Designing a nanobody against a Katanobacteria UPF0102 protein

This site on UPF0102 protein UX79_C0011G0007, from Katanobacteria, mixes exposed hydrophobic side chains with lysines and arginines, so a binder must bury the former without stranding the charges. Every structure and outcome here is computed, and none is confirmed by experiment.

Target sequence: MTNVKKGKFGEEIARNFLRSKGYIPLYSNWYCRWGELDLVCKYYDTLVFVEVKYRTSLNHGAPYDAITSRKKKNLLRTINYFLLQHKLFDTSYRLDVVGVVKVTGGVEINHYESITA

Starting nanobody: QVQLQESGGGLVQAGGSLRLSCVASGRSIEDALVVWFRQAPGKERKFVAAIAVRSTELAESVKGRFTISRDNAKNTVHLQMNSLKPEDTAVYYCHSQDAFFNAHYWGKGTQVTVSS

In silico complex, binder last:
Amino acid sequence: MTNVKKGKFGEEIARNFLRSKGYIPLYSNWYCRWGELDLVCKYYDTLVFVEVKYRTSLNHGAPYDAITSRKKKNLLRTINYFLLQHKLFDTSYRLDVVGVVKVTGGVEINHYESITA
Amino acid sequence: QVQLQESGGGLVQAGGSLRLSCVASGRSIEDALVVWFRQAPGKERKFVAAIAVRSTELAESVKGRFTISRDNAKNTVHLQMNSLKPEDTAVYYCHSQDAFFNAHYWGKGTQVTVSS
Repeated sequence: MTNVKKGKFGEEIARNFLRSKGYIPLYSNWYCRWGELDLVCKYYDTLVFVEVKYRTSLNHGAPYDAITSRKKKNLLRTINYFLLQHKLFDTSYRLDVVGVVKVTGGVEINHYESITA
Repeated sequence: QVQLQESGGGLVQAGGSLRLSCVASGRSIEDALVVWFRQAPGKERKFVAAIAVRSTELAESVKGRFTISRDNAKNTVHLQMNSLKPEDTAVYYCHSQDAFFNAHYWGKGTQVTVSS
């Protein structure tokens, strides 16, 4: 499975998982100059930006450590540009991580909420 | 914690100009989404202008008259208001919105009054 196919596989699993938890998917693979947003969802009154990690193992500690400083800066720029372009100027939002690990007989999914601030 | 302070408001005749400043303290707002809103008496707060990174958006009612810019060295966002009209009279609020804060911060506002 190529990296592109692995990325889309993990994202589809994460999307379906979040939908089953009452999240409403709004965007997938939203791009701009500074990066990509894997998933953008709404959960009640909150806009939820979701980074999807497809791995052979999960980070069980601080998922923030799995995002490099450069990736973090570009992710924040991308989020702020998304908010500007969609004119979401006074909207509650957060950043989550969903880890997807392919294991024997299926997948393991871990959802880490509010990994910023 | 982010603290925002607006300045530069005042009384000006129609056709005149004002330059508002929003100075942030506590954290850098270098790449933050910063938004100017305004609120006239008895009206809802309305969008005026926004800046994120290097990209800007302006409300249609101020397009061509207002400009928003950022001075990262001074941790400040400016709203240059030209060709002012009486309908621009309002309290102008600076708002910072950044994923790093996961919160919304408002300044106390600065009054702009445009006389006929």

Numbering runs sequentially along each chain, without an antibody scheme. Substituted residues are the binder's, and the partners they touch are the target's. Each trial modifies the baseline, the best design so far.

Trial 1. E57Y+A99V changes CDR2's Glu57, which touches Leu84 and pairs with Lys87, and CDR3's Ala99, against Tyr93. The binder is predicted to hold the target more firmly, and this becomes the baseline. Tyr57 trades the salt bridge for packing across Leu84, Lys87 and Phe89, while Val99 extends along the strand to Arg94 and Leu95. Either could help by burying more surface.

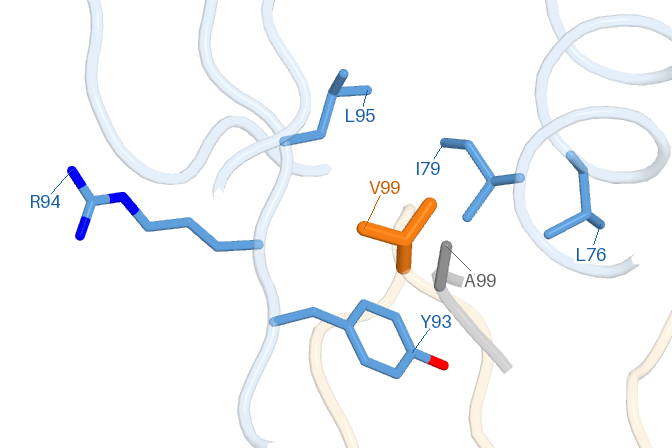
A99V near Tyr93, Arg94 and Leu95, with the old side chain gray, the new orange and target residues blue. These views use one predicted model apiece and draw its polar contacts as dashes; the text follows the consensus of the predictions, so the two can differ.

Trial 2. D31S+A52L replaces CDR1's Asp31, salt-bridged to Arg77 and backbone-bonded to Asn80, and Ala52, against Asn80 and Leu84. Modelled binding is much weaker. Ser31 loses both bonds, and binder Glu30 its salt bridges. Leu52 adds Tyr81, but lost charge pairing or crowding may outweigh that.

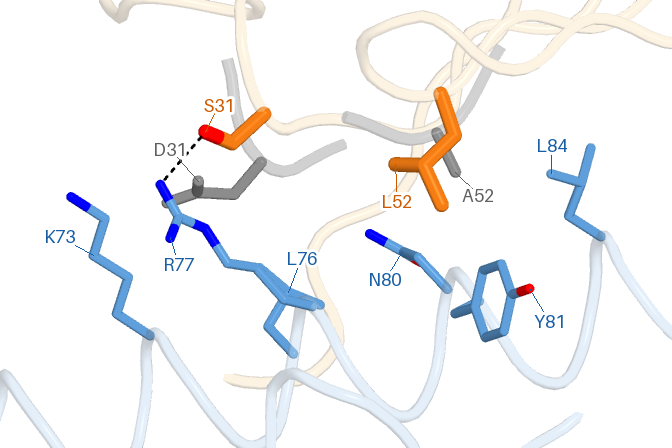
D31S+A52L near Arg77, Asn80 and Leu84.

Trial 3. S55R+T56L+Y57L+D98E alters Ser55 (on Tyr81 and Leu84), Thr56 (grazing Leu84), Tyr57 (on Leu84, Lys87 and Phe89) and Asp98 (on Leu76). Predicted affinity falls. Arg55 approaches target Arg33, Leu57 loses Leu84, and Glu98 has no lasting partner, suggesting both repulsion and thinner packing.

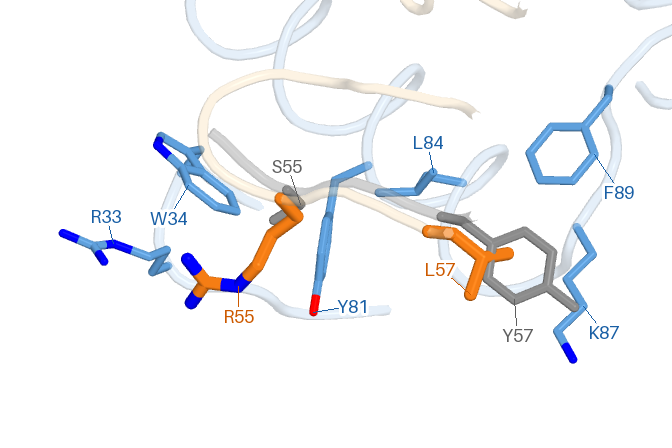
Y57L+S55R near target Arg33, Tyr81 and Phe89.

Trial 4. D31P+V53I+S55R+Y57D revisits Asp31, Ser55 and Tyr57, and changes Val53, against Trp34 and Arg77. The computed effect is reduced engagement. Pro31 keeps the backbone bond but cannot form a salt bridge, and Asp57 pairs with Lys87 but leaves Leu84. A hydrogen bond from Arg55 to Tyr81 apparently cannot compensate.

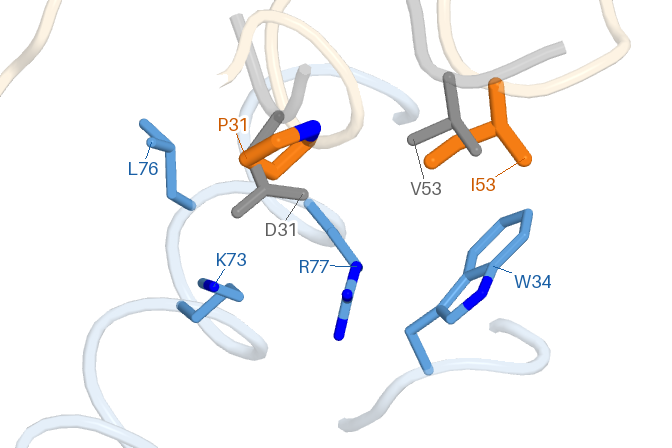
D31P+V53I near Trp34, Lys73 and Arg77.

Trial 5. L33K+I51R+A52N+F100R replaces Leu33 (on Asn80, Leu83 and Leu84), Ile51 (grazing Leu84), Ala52 and Phe100 (among Lys72, Leu75, Leu95 and Ala117). The predicted hold is far looser, with no reliable docking. Positive charges at hydrophobic contacts on a basic surface are a plausible cause.

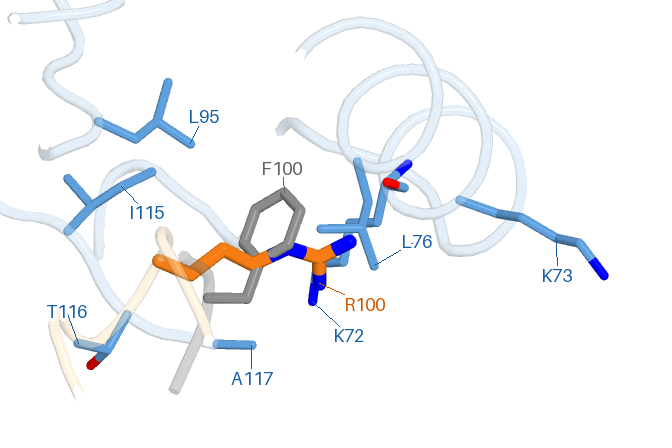
F100R, overlaid on the earlier pose, near Lys72, Leu95 and Ala117.

Trial 6. V35P+V53T+F100D+F101N changes Val35, against Phe89, along with Val53, Phe100 and the uninvolved Phe101. Binding is predicted to weaken sharply, and placement becomes uncertain. Aspartate cannot replace the ring's nonpolar contacts, and proline may distort the strand carrying position 35.

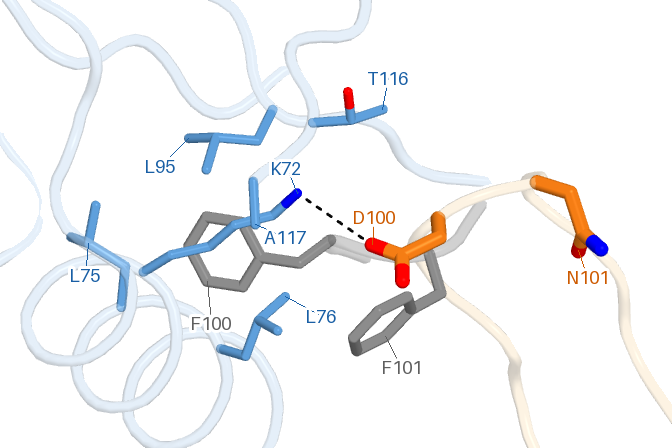
F100D+F101N near Leu75, Leu95 and Ala117.

Trial 7. L33Q+Y57E alters residues that both touch Leu84, restoring the original glutamate at 57. Computed affinity falls steeply. Gln33 keeps only Asn80, and Glu57 loses Lys87. Uncovering the target's Leu83 and Leu84 probably costs more than binder Gln97 gains through new hydrogen bonding to Tyr93.

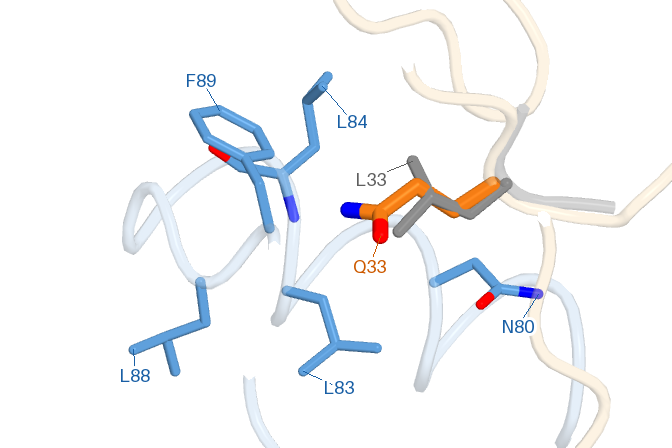
L33Q near Asn80, Leu83 and Leu84.

Trial 8. R54S+H104Q changes Arg54 in CDR2 and His104 in CDR3, neither in sustained contact. Predicted engagement is comparable to the baseline, which stays. The replacements also find no lasting partners, consistent with peripheral positions.

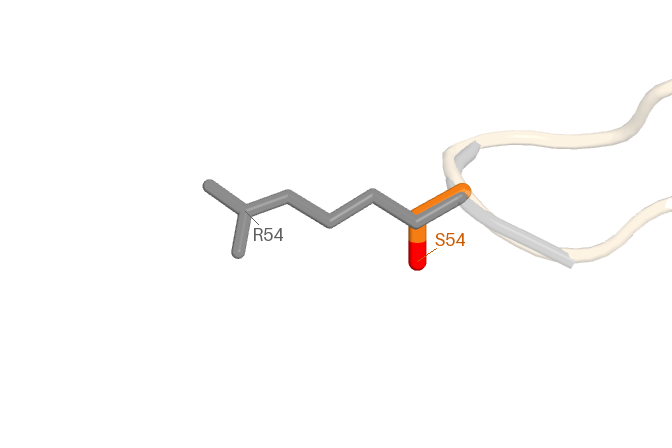
R54S, with no target residue close enough to draw.

Trial 9. R54S+S55A pairs the same arginine substitution with a change to Ser55, on Tyr81 and Leu84. The modelled hold is about as firm, and the baseline stays. Ala55 keeps both contacts, so the hydroxyl seems dispensable.

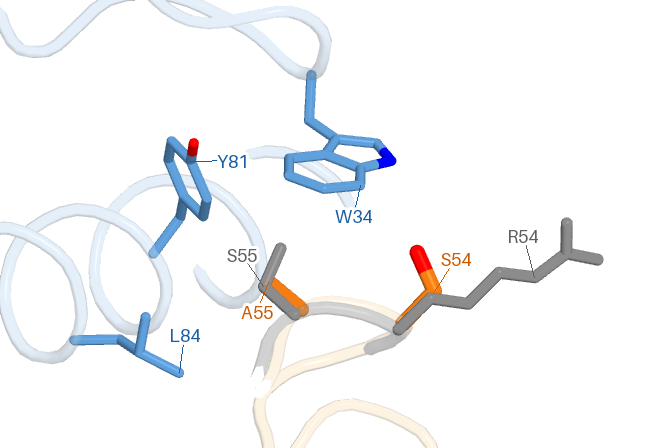
S55A+R54S near Trp34, Tyr81 and Leu84.

Trial 10. V53L+R54S+Q97G+H104Q changes Val53, on Trp34 and Arg77, and Gln97, on Tyr93, alongside the peripheral pair. The binder is predicted to bind more strongly, and all four substitutions enter the baseline. Leu53 keeps its partners and Gly97 only brushes Tyr93. Binder Val99 gains Ile79 and Phe100 gains Leu76, although Glu30 loses its salt bridges. Since R54S+H104Q was neutral, a better leucine fit or glycine letting CDR3 settle is the likelier cause.

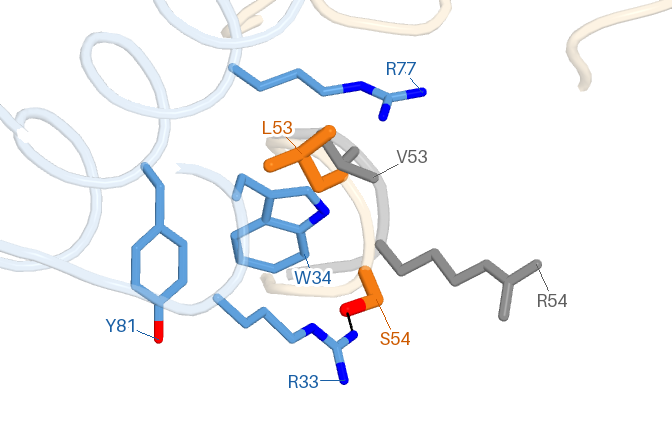
V53L+R54S near target Arg33, Trp34 and Arg77.

Trial 11. A50H+F100S changes Ala50, against Phe89, and Phe100, among Leu75, Leu76 and Leu95. Predicted affinity drops greatly, without a dependable pose. Serine would leave those leucines uncovered, while histidine may crowd Phe89.

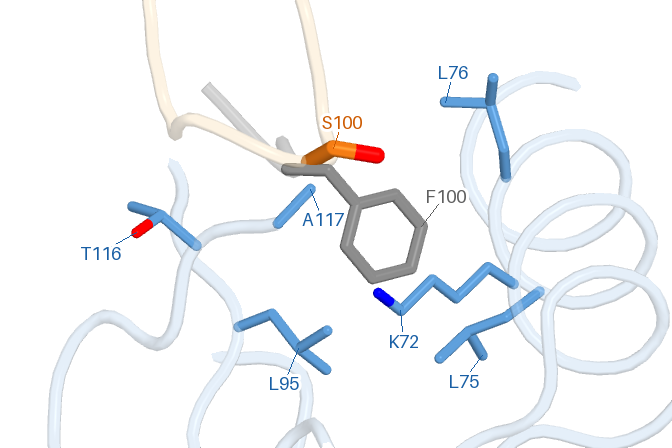
F100S, overlaid on the earlier pose, near Leu75, Leu76 and Leu95.

Trial 12. L33H+A52Y+L53W+V99R replaces Leu33 and Ala52 (both on Asn80 and Leu84), Leu53 (on Trp34 and Arg77) and Val99 (on Ile79 and the strand). Computed engagement is greatly reduced, and no convincing complex emerges. Bulky rings may not fit, and Arg99 would bring charge near target Arg94.

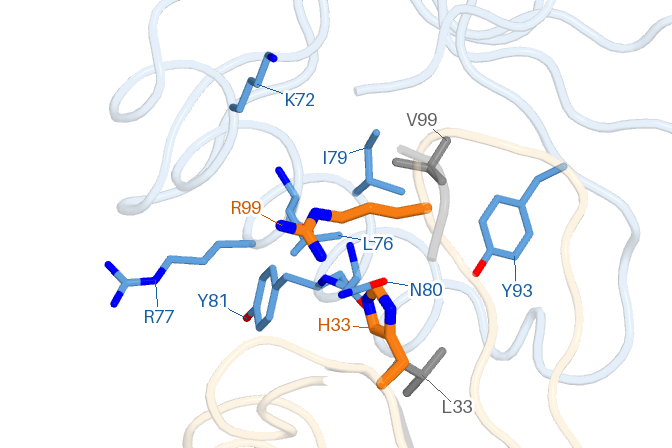
L33H+V99R, overlaid on the earlier pose, near Ile79, Asn80 and Tyr93.

Trial 13. I51V+Y57R+V99T+N102D changes Tyr57, now on Lys87 and Phe89, and Val99, plus Ile51 and Asn102, which only skim the target. The predicted hold is much looser. Arg57 hydrogen-bonds to Gln85 but sits near the like charge of Lys87, Thr99 loses Arg94, and Asp102 disengages. Repulsion and a hydroxyl beside Ile79 and Leu95 may both contribute.

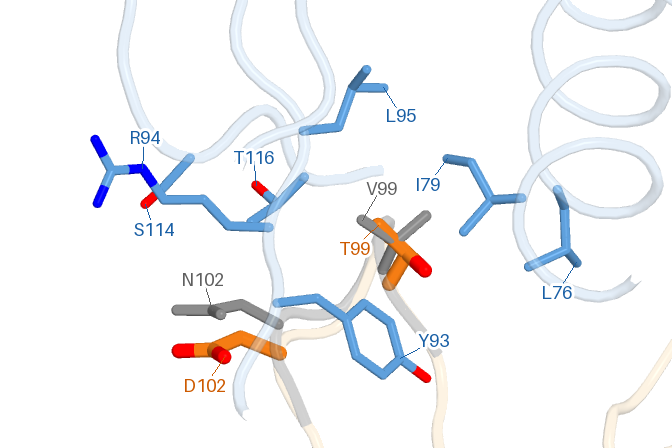
V99T+N102D near Ile79, Tyr93 and Leu95.

Trial 14. L53I+F100Y alters Leu53, on Trp34 and Arg77, and Phe100, which shares a backbone hydrogen bond with Ala117. Modelled binding is weaker. Ile53 keeps the same partners. Tyr100 bonds to the Lys72 backbone but loses Leu75 and the Ala117 bond, suggesting that its hydroxyl displaces the ring.

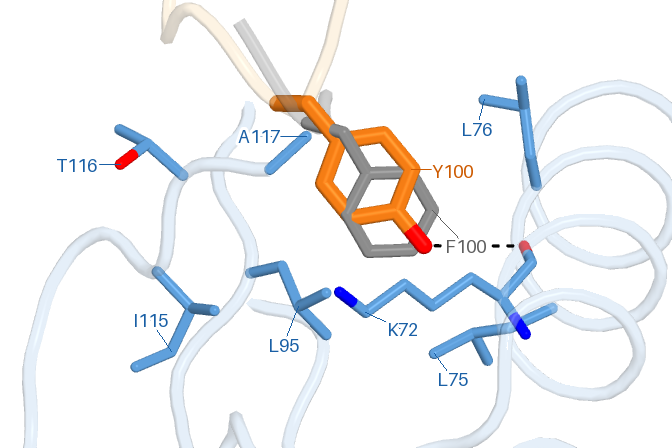
F100Y near Lys72, Leu75 and Ala117.

Trial 15. Y57P+G97L replaces Tyr57, on Lys87 and Phe89, and Gly97, just beside Tyr93. Predicted affinity falls sharply, leaving the pose unresolved. Proline removes the ring and constrains the backbone, while leucine may obstruct CDR3's approach.

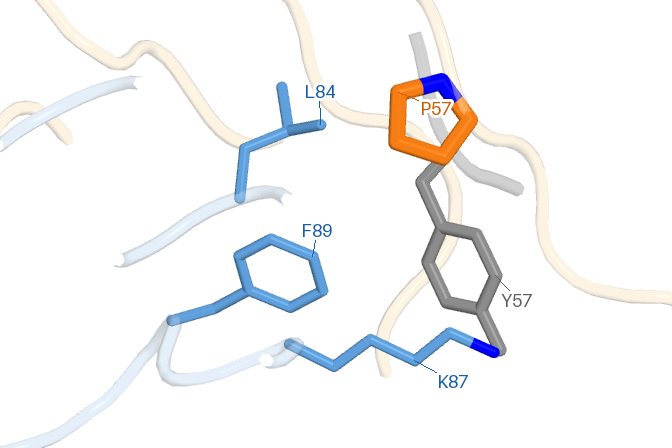
Y57P near Leu84, Lys87 and Phe89.

Trial 16. D31N+L33E+L53I+G97S changes Asp31, now paired with Lys73 and Arg77, and Leu33, on Leu83, Leu84 and Phe89, plus Leu53 and Gly97. Computed engagement is far lower, with no trustworthy placement. Removing charge from a basic patch while adding it to a greasy one probably explains this.

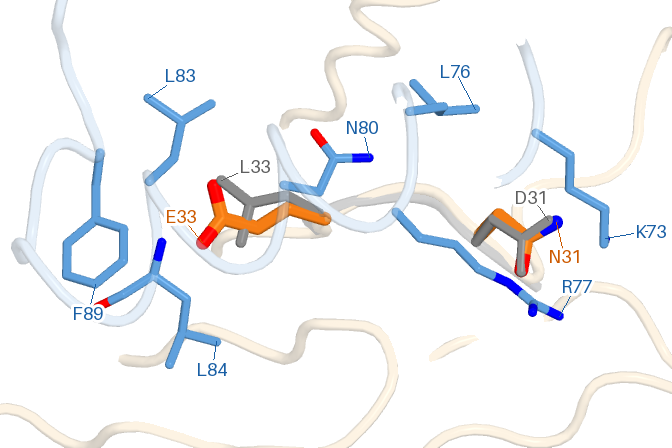
L33E+D31N, overlaid on the earlier pose, near Lys73, Arg77 and Leu84.

Trial 17. D31Y+A50W+V99W+F101T replaces the salt-bridging Asp31, Ala50 (on Phe89), Val99 (on Ile79 and the strand) and Phe101 (grazing Thr116). The binder is predicted to hold far less firmly and has no settled pose. The tryptophans may overfill their spaces, and tyrosine forfeits the charge pairing.

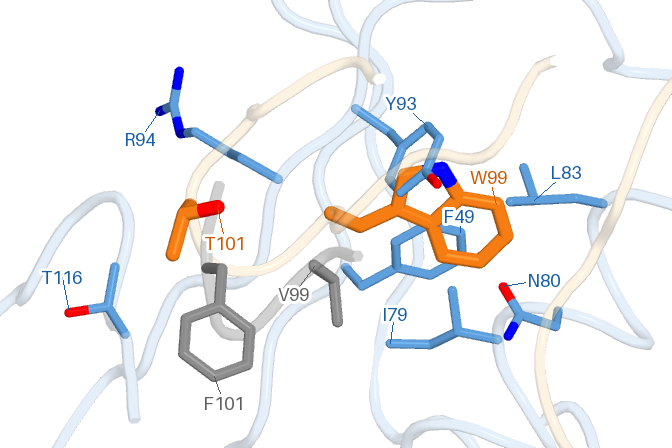
V99W+F101T, overlaid on the earlier pose, near Ile79, Tyr93 and Thr116.

Trial 18. V35L+S55M enlarges Val35, on Phe89, and Ser55, on Leu84. Predicted binding is weaker. Met55 adds Tyr81 and Leu35 keeps Phe89, but the binder's framework Phe37 loses Phe89, perhaps because leucine gets in its way.

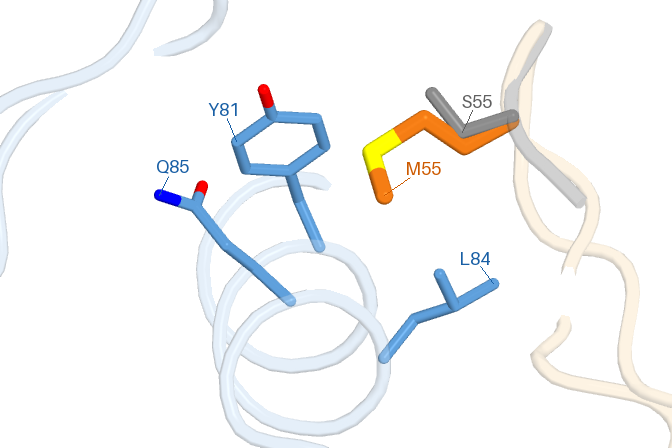
S55M near Tyr81, Leu84 and Gln85.

The best design is that of trial 10, carrying V53L+R54S+E57Y+Q97G+A99V+H104Q. Its interface is confidently modelled and is predicted to improve on the start.

Final nanobody: QVQLQESGGGLVQAGGSLRLSCVASGRSIEDALVVWFRQAPGKERKFVAAIALSSTYLAESVKGRFTISRDNAKNTVHLQMNSLKPEDTAVYYCHSGDVFFNAQYWGKGTQVTVSS

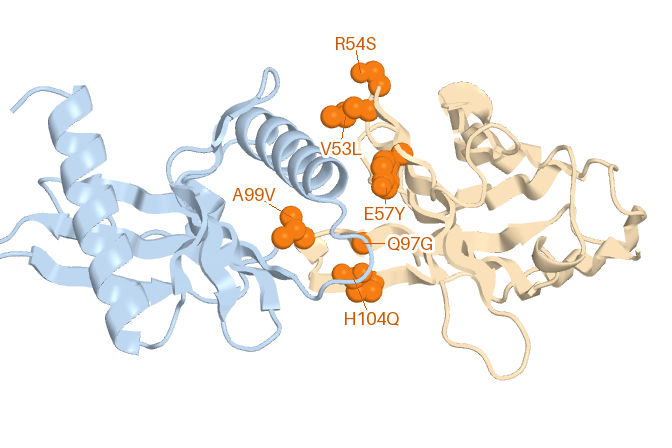
The final complex, with the target pale blue, the binder pale orange and side chains changed from the start as orange spheres.

The predictions favor close hydrophobic packing flanked by salt bridges, though substitutions came in groups and individual preferences remain inferences. Binder Phe100 suits the target's Leu75, Leu76 and Leu95, and Val99 suits Ile79 and the Tyr93 strand. Binder Leu33 covers Leu83 and Leu84, and joins Val35, Phe37, Phe47, Ala50 and Tyr57 around target Phe89. Binder Asp31 pairs with Lys73 and Arg77, and framework Arg45 with target Asp90.

On the binder, the predictions also favor leucine at 53, against Trp34 and Arg77, and small side chains at 50, 52, 55 and 97, while 54 and 104 appear tolerant. They argue against polar or charged replacements at 33, 99 and 100, losing the acid at 31, added bulk around target Phe89, and arginines near the target's Arg33 or Lys87.